# Nanobody mutants against a Micrococcales STAS domain

An aspartate, in a loop just ahead of a helix that begins with two serines, marked the site studied here on a STAS domain-containing protein from Micrococcales.

Target sequence: MRHDQSPGTPPEGEGSVVLFLTSSRARLVLSGEIDVTLRGEIGEAMDEALEASLPIEIDTRGVTFMDSSGVSMLARLSARAPDRLQLIDPPEQVRFLLDLTRIGQLVDIVEADPGFPFDPDPDPGVPAGGVDRAAD

Starting nanobody (VHH): EVQLVESGGGVVQPGGSLRLSCAASGFPFFLSIMSWVRQAPGKGPEWVSSIDGLDLKTLYADSVKGRFTISRDNSKNTLYLQMNSLRPEDTALYYCAKESMFTGGYDYSSQGTLVTVSS

Co-folded model of the target and the binder:
Amino acid sequence: MRHDQSPGTPPEGEGSVVLFLTSSRARLVLSGEIDVTLRGEIGEAMDEALEASLPIEIDTRGVTFMDSSGVSMLARLSARAPDRLQLIDPPEQVRFLLDLTRIGQLVDIVEADPGFPFDPDPDPGVPAGGVDRAAD
Amino acid sequence: EVQLVESGGGVVQPGGSLRLSCAASGFPFFLSIMSWVRQAPGKGPEWVSSIDGLDLKTLYADSVKGRFTISRDNSKNTLYLQMNSLRPEDTALYYCAKESMFTGGYDYSSQGTLVTVSS
Repeated sequence: MRHDQSPGTPPEGEGSVVLFLTSSRARLVLSGEIDVTLRGEIGEAMDEALEASLPIEIDTRGVTFMDSSGVSMLARLSARAPDRLQLIDPPEQVRFLLDLTRIGQLVDIVEADPGFPFDPDPDPGVPAGGVDRAAD
Repeated sequence: EVQLVESGGGVVQPGGSLRLSCAASGFPFFLSIMSWVRQAPGKGPEWVSSIDGLDLKTLYADSVKGRFTISRDNSKNTLYLQMNSLRPEDTALYYCAKESMFTGGYDYSSQGTLVTVSS
């Protein structure tokens, strides 16, 4: 969903949204400033994710700022999704807004990426083949 | 109890100006997305403008761009609409509205104030 902007083209807030779908999950990856200028893009991605009827994850690790419209879009998705949304490691500013708005009660915050088919390196600090952690 | 009480409507000539105000209470105003909506006689509601409470970013309908300015004062819980270069087609009932964080529609609206632009 694109926002209506007075100057004709929306201001570029350096934010982005990308939807990834597999046979079992949908993941929305949010990056940068998530504000009213992204309403159209996020709305379209949300609609596509909802049509898939799969569990929805929101990757917020790349978010640098979120305003009230951004948090509202999370709440709106939460209200339409068949399961509780999982938010992957939101930054402190987003966590603060979720608490202030009480929308944090509608979502599950996940501290670590639970894995996705093209998962980024979850812990680059662990040496390969060292004496570190046995799998459990 | 959420309350939205608007003021500032009236009759003006084409090219004139009016400033609408909307006093809000009963919710954390600074977190809200507030909008002005108008309804011309015999027409459906038309979104005019919106403003986010945190970053103060604004959006305008093309029909009012460059002529209307939305603003807010979070310390006074008040929303404003400065309307300049008014035209007869701006004649409408104007009301302020709070966006629902859950639906994107409006969960509360004021009763409206009539703006009439005529010679």

Every structure and outcome below reflects how a prediction model saw the interface; none was measured in a laboratory. Numbering is sequential along each chain and follows no antibody scheme. All mutations were in the binder.

In the starting design, CDR2 faced that aspartate, target D67, along with target D35 and F65. CDR1 lay against target S68, S69, L100 and T101. CDR3 covered the helical surface around target S72, and its E99 formed a salt bridge with target R39.

## L59F

With L59F, at the far edge of CDR2, the modelled interface deteriorated sharply. Leucine had rested against target V36, whereas the mutant could not be placed reliably. A rigid aromatic ring may have been too bulky there.

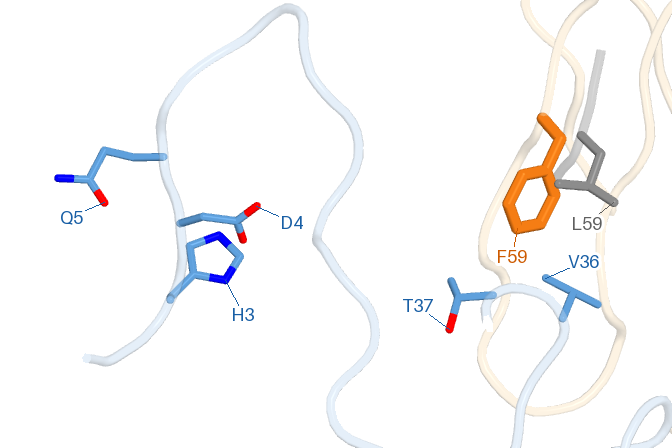
L59F near target V36 and T37, with the old side chain in gray, the new one in orange and target residues in blue. Throughout, dashed lines are the polar contacts of just the one model drawn; the text goes by what most predictions agree on, which may be fewer bonds.

## M101Y

The CDR3 mutation M101Y decreased predicted affinity relative to the start. Like methionine, tyrosine touched target V71, S72 and T101 and made a backbone hydrogen bond to target S72. The binder shifted, however, and its F30 left target L100, suggesting that fitting the ring came at the expense of CDR1 packing.

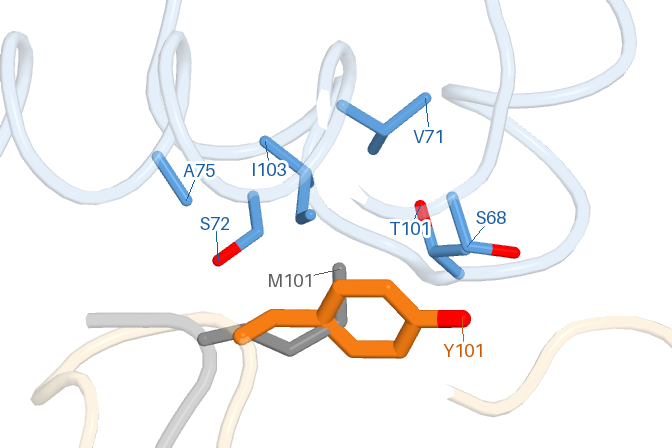
M101Y with target V71, S72, A75 and T101.

## M101I

M101I was predicted to be harmless, leaving the design about level with the start. Isoleucine kept the backbone hydrogen bond and packing at target S72, and exchanged target V71 and T101 for target I103. The new hydrophobic contact may have offset those lost. The mutation was not carried forward.

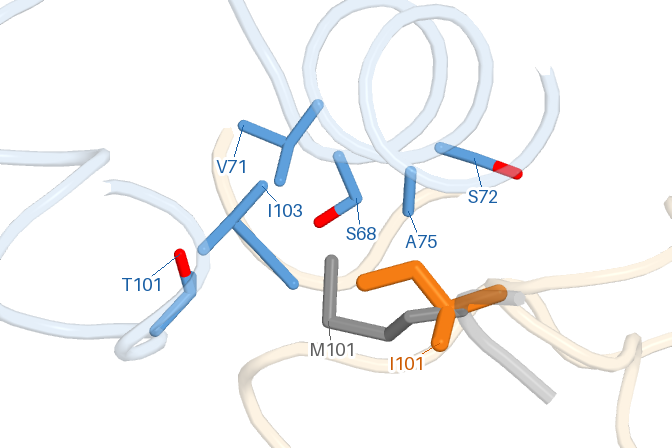
M101I with target V71, S72, T101 and I103.

## D55S and K57R

The CDR2 double mutant D55S/K57R was inferior to the start by the score. Serine removed a negative charge near target D35 and D67, but also gave up the aspartate's packing against target F65 and D67. Arginine took over that packing, kept the lysine's salt bridge to target D35 and added one to target E33.

The binder moved, gaining contacts through I33, S50 and G53 while losing those of F30 with target L100, the L31 backbone with target S68, and L54 with target D67. Better charge matching apparently did not make up for the displacement.

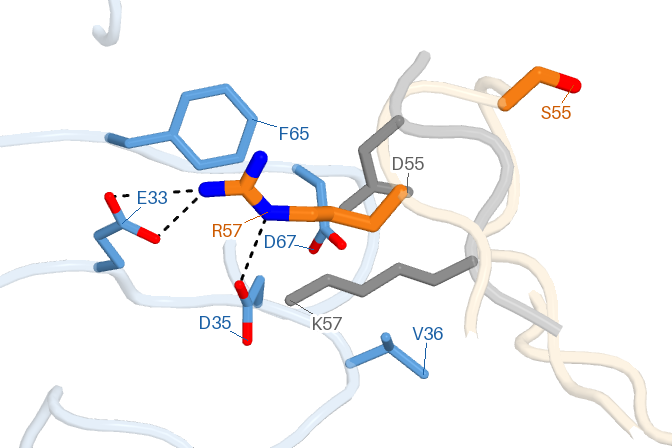
D55S and K57R with target E33, D35, F65 and D67.

## I33H and F102V

Combining I33H in CDR1 with F102V in CDR3 was predicted to be very harmful. Binder I33 had lain against target S68 and S69, and binder F102 against target A75 and L106. No dependable binding orientation emerged for the mutant, so the polar histidine, the shorter valine or both could have been responsible.

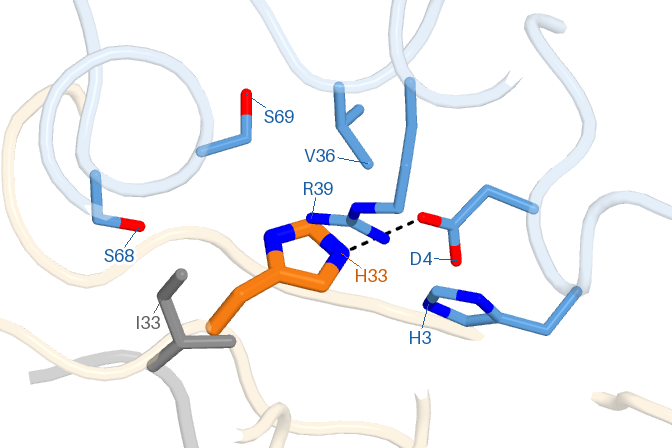
I33H with target V36, R39, S68 and S69.

## L31G and D52S

Predicted affinity decreased greatly with L31G and D52S, and the model could not settle on a complex. Binder L31 had covered target L100 and T101, while binder D52 had hydrogen-bonded to the backbone of target S68 and S69. Glycine offers no side chain for packing, and serine lacks the reach and charge that suit aspartate to the start of a helix. Either loss might explain the result.

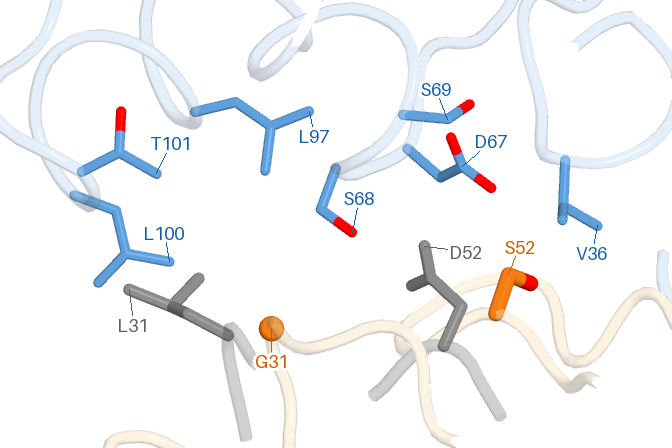
L31G and D52S with target D67, S68, S69, L100 and T101.

## I33L

The modelled interface deteriorated with I33L. Leucine touched target V36 in place of the S68 and S69 reached by isoleucine. Because these side chains are isomers, the result suggested that shape, beyond hydrophobicity alone, mattered beside the target serines.

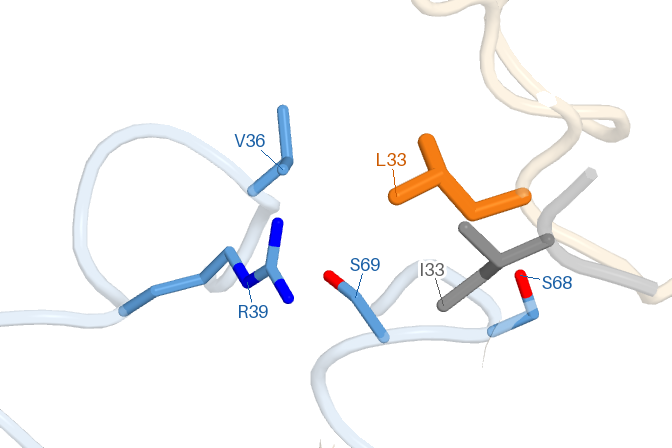
I33L with target V36, S68 and S69.

## D52T and E99W

The D52T/E99W mutant was far inferior to the start by the score, and its position on the target was uncertain. It lacked both the aspartate that had bonded to the backbone of target S68 and S69 and the glutamate that had paired with target R39. These losses, and the bulk of tryptophan, were plausible causes that could not be separated.

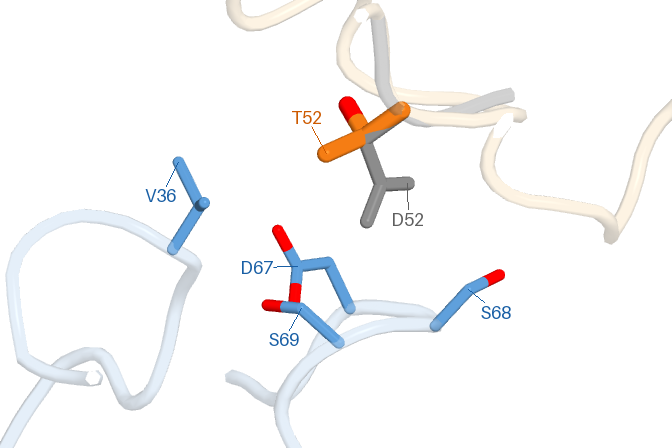
D52T, with the mutant laid onto the earlier design's pose, beside target D67, S68 and S69.

## G104Y

G104Y in CDR3 left predicted affinity essentially unchanged. Glycine had only grazed target R76; tyrosine lay against it, and binder S100 and T103 gained backbone hydrogen bonds to the same arginine. Meanwhile, binder D52 lost its packing with target S68. Gains at the rim may have been balanced by this central loss, and the start remained the best design so far.

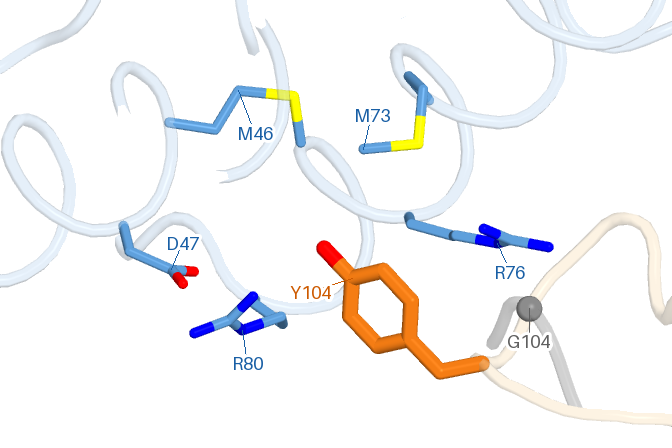
G104Y with target M73, R76 and R80.

## T58S and S100N

The modelled interface improved with T58S in CDR2 and S100N in CDR3. Binder T58 had made no consistent contact, and serine there only brushed target P11. Binder position 100 stayed in marginal contact with target S72, while the neighboring binder M101 gained packing against target A75.

These contacts did little to explain the gain, although a subtle adjustment of the loops was possible. Neither mutation was tested alone, and both were carried forward in the best design so far.

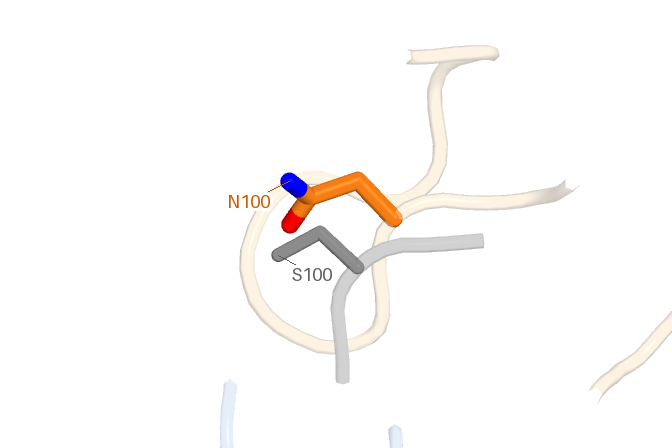
S100N, with no target residue near enough to be drawn.

## I33Y

Added to the T58S/S100N design, I33Y caused a large decrease in predicted affinity. Tyrosine met target V36 and R39 instead of S68 and S69, and binder M101 lost its contact with target A75. As with leucine, the alternative packing appeared to be a poor substitute for the fit of isoleucine against the serines.

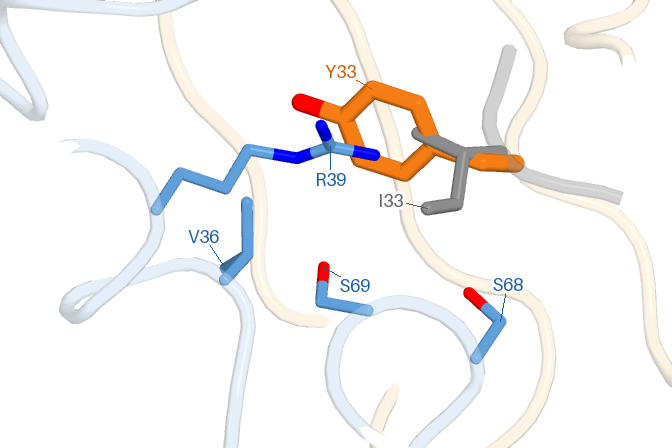
I33Y with target V36, R39, S68 and S69.

## I33Y and D55K

I33Y together with D55K was predicted to be harmful. Tyrosine again left the serines, this time touching target V36 and hydrogen-bonding to target D67. Lysine gave up the aspartate's packing with target F65 and D67 and found no lasting partner despite the nearby acids.

The binder shifted: CDR1 gained contacts with target V71, S72 and T101, while CDR2 lost interactions with target E33, D67 and S69. The penalty was milder than for I33Y alone, perhaps because the shift helped to accommodate the ring.

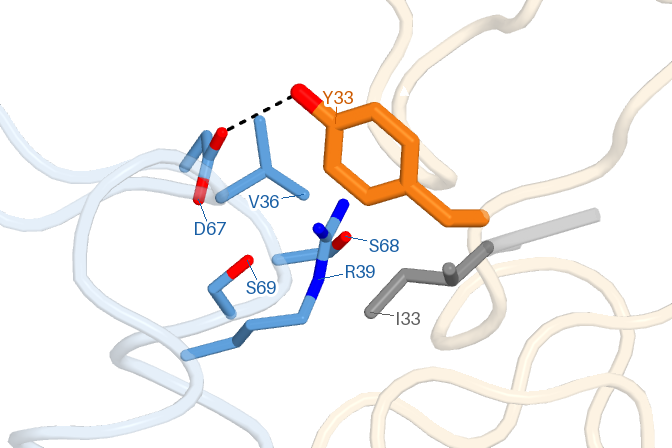
I33Y in the double mutant, with target V36, D67, S68 and S69.

## D55Y

By the score, D55Y was far inferior to the best design so far. Aspartate had fitted against target F65 and D67 despite the surrounding negative charge, and the tyrosine mutant had no well-defined placement. Fit or loop shape may therefore have mattered more here than relief of repulsion.

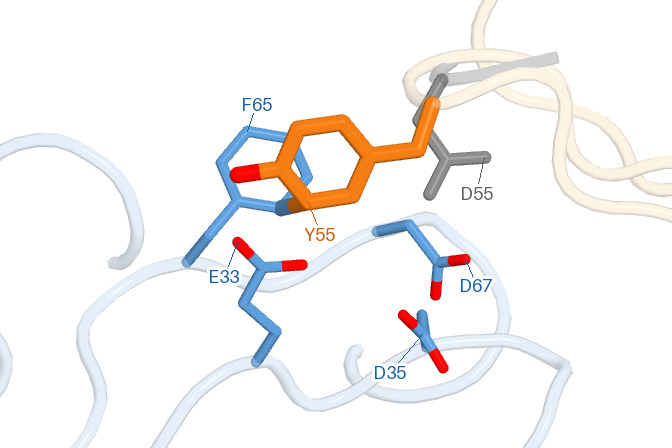
D55Y with target E33, D35, F65 and D67.

## M101I in the T58S/S100N background

In this background, M101I decreased predicted affinity. Methionine here touched target S72, A75 and I103. Isoleucine kept the backbone hydrogen bond to target S72 but traded target I103 for V71. Elsewhere, binder T103 gained a backbone hydrogen bond to target R76, and binder L54 parted from target S68. The same mutation had been neutral in the starting design, so tolerance of a branched side chain seemed to depend on the surrounding sequence.

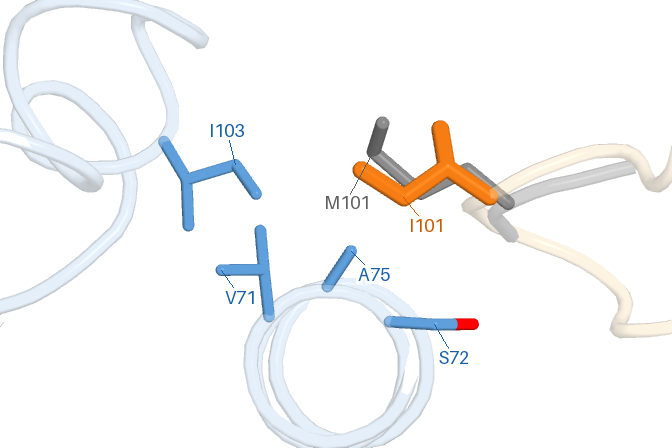
M101I with target V71, S72, A75 and I103.

## K57R and M101I

When K57R accompanied M101I, the modelled interface deteriorated markedly. Arginine reproduced the lysine's salt bridges to target E33 and D35, while isoleucine contacted only target S72, losing target A75 and I103. Target S68 also lost a hydrogen bond from binder D52 and packing from binder L54. The larger penalty than for M101I alone suggested that arginine added a cost despite conserving the charge.

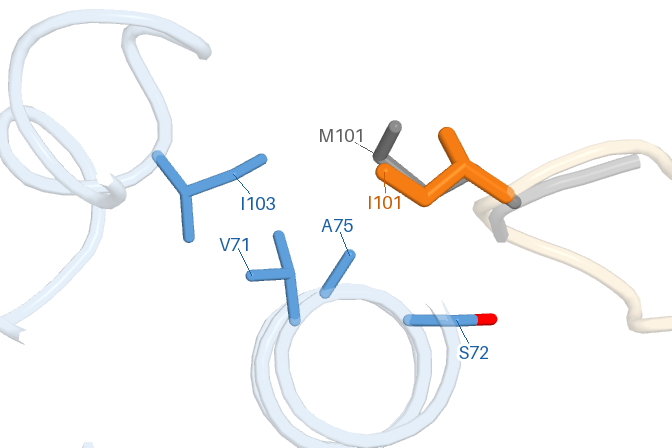
M101I in the double mutant, with target V71, S72, A75 and I103.

## K57N

Predicted affinity increased greatly with K57N. The lysine's salt bridges to target E33 and D35 gave way to a hydrogen bond with target D35 and packing against target T37. Binder S50 gained a hydrogen bond to target R39, and binder D52 gained packing with target D35 and a hydrogen bond to the backbone of target V36. Binder D52 and L54 lost some contact with target S68.

The shorter, neutral amide may have let CDR2 settle closer to the target D35–T37 loop, outweighing the exposed salt bridges. K57N joined T58S and S100N in the best design so far.

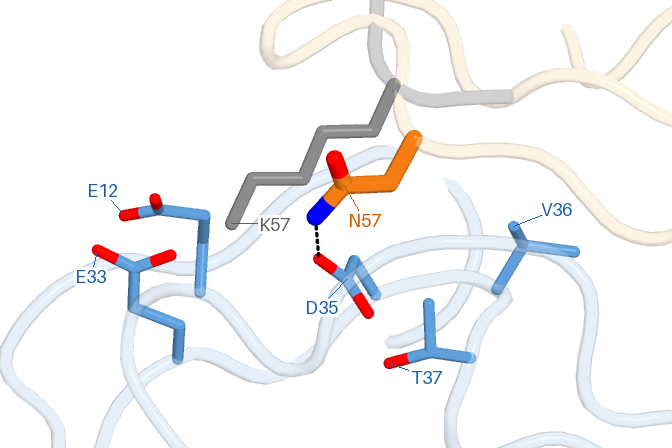
K57N with target E33, D35, V36 and T37.

## G104N and Y106F

The CDR3 pair G104N/Y106F was predicted to be strongly harmful. Asparagine hydrogen-bonded to target R76, which glycine had scarcely reached, and neither aromatic residue at binder position 106 made steady contact. Binder D55 lost its packing against target D35. These changes did not readily explain so large a drop; the loop may have needed the flexibility of glycine or the tyrosine hydroxyl.

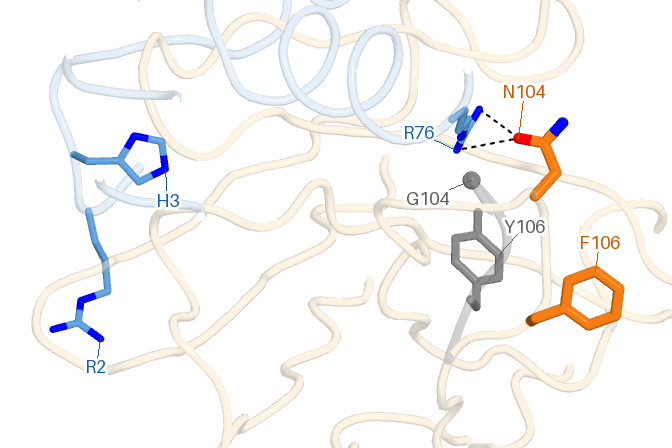
G104N and Y106F with target R2, H3 and R76.

## The final design and what the predictions favored

The best design overall carried K57N, T58S and S100N. It was far superior to the start by the score, and its interface was predicted with confidence.

Final sequence: EVQLVESGGGVVQPGGSLRLSCAASGFPFFLSIMSWVRQAPGKGPEWVSSIDGLDLNSLYADSVKGRFTISRDNSKNTLYLQMNSLRPEDTALYYCAKENMFTGGYDYSSQGTLVTVSS

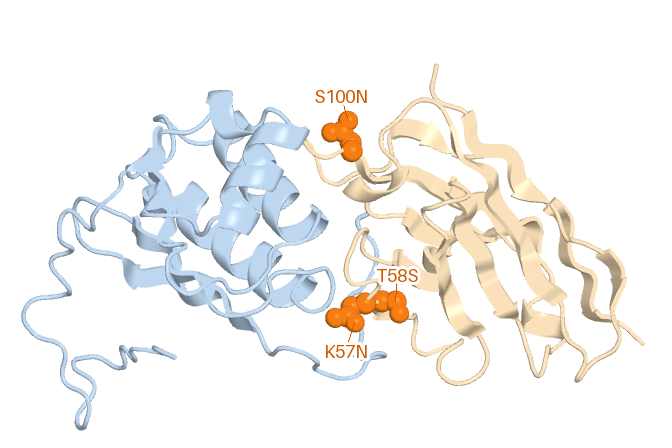
The whole final complex, with the target in pale blue, the binder in pale orange and the side chains of K57N, T58S and S100N as orange spheres.

At the target's acidic loops, the predictions favored close hydrogen bonding over simple charge matching. Binder D52 bonded to target S69 and the backbone of target V36 and S68, while the backbone of binder residues 53–55 bonded to target D67. Asparagine was preferred to lysine or arginine at binder position 57, beside target D35 and T37. Binder S50 and E99 supplied polar and acidic partners for target R39.

Around this polar center, the favored design used hydrophobic side chains of particular shapes. Binder F30 and L31 covered target L100, binder I33 fitted target S68 and S69, and binder L54 and L59 met target F65 and V36, respectively. In CDR3, flexible M101 and aromatic F102 together spanned target V71, A75, I103 and L106.

The predictions argued against the aromatic replacements tried at binder positions 33, 55, 59 and 101, and against assuming that swaps such as I33L or M101I are safe. They also favored keeping binder L31, D52, E99, F102, G104 and Y106, although the evidence for these came from paired mutations and did not isolate any one residue.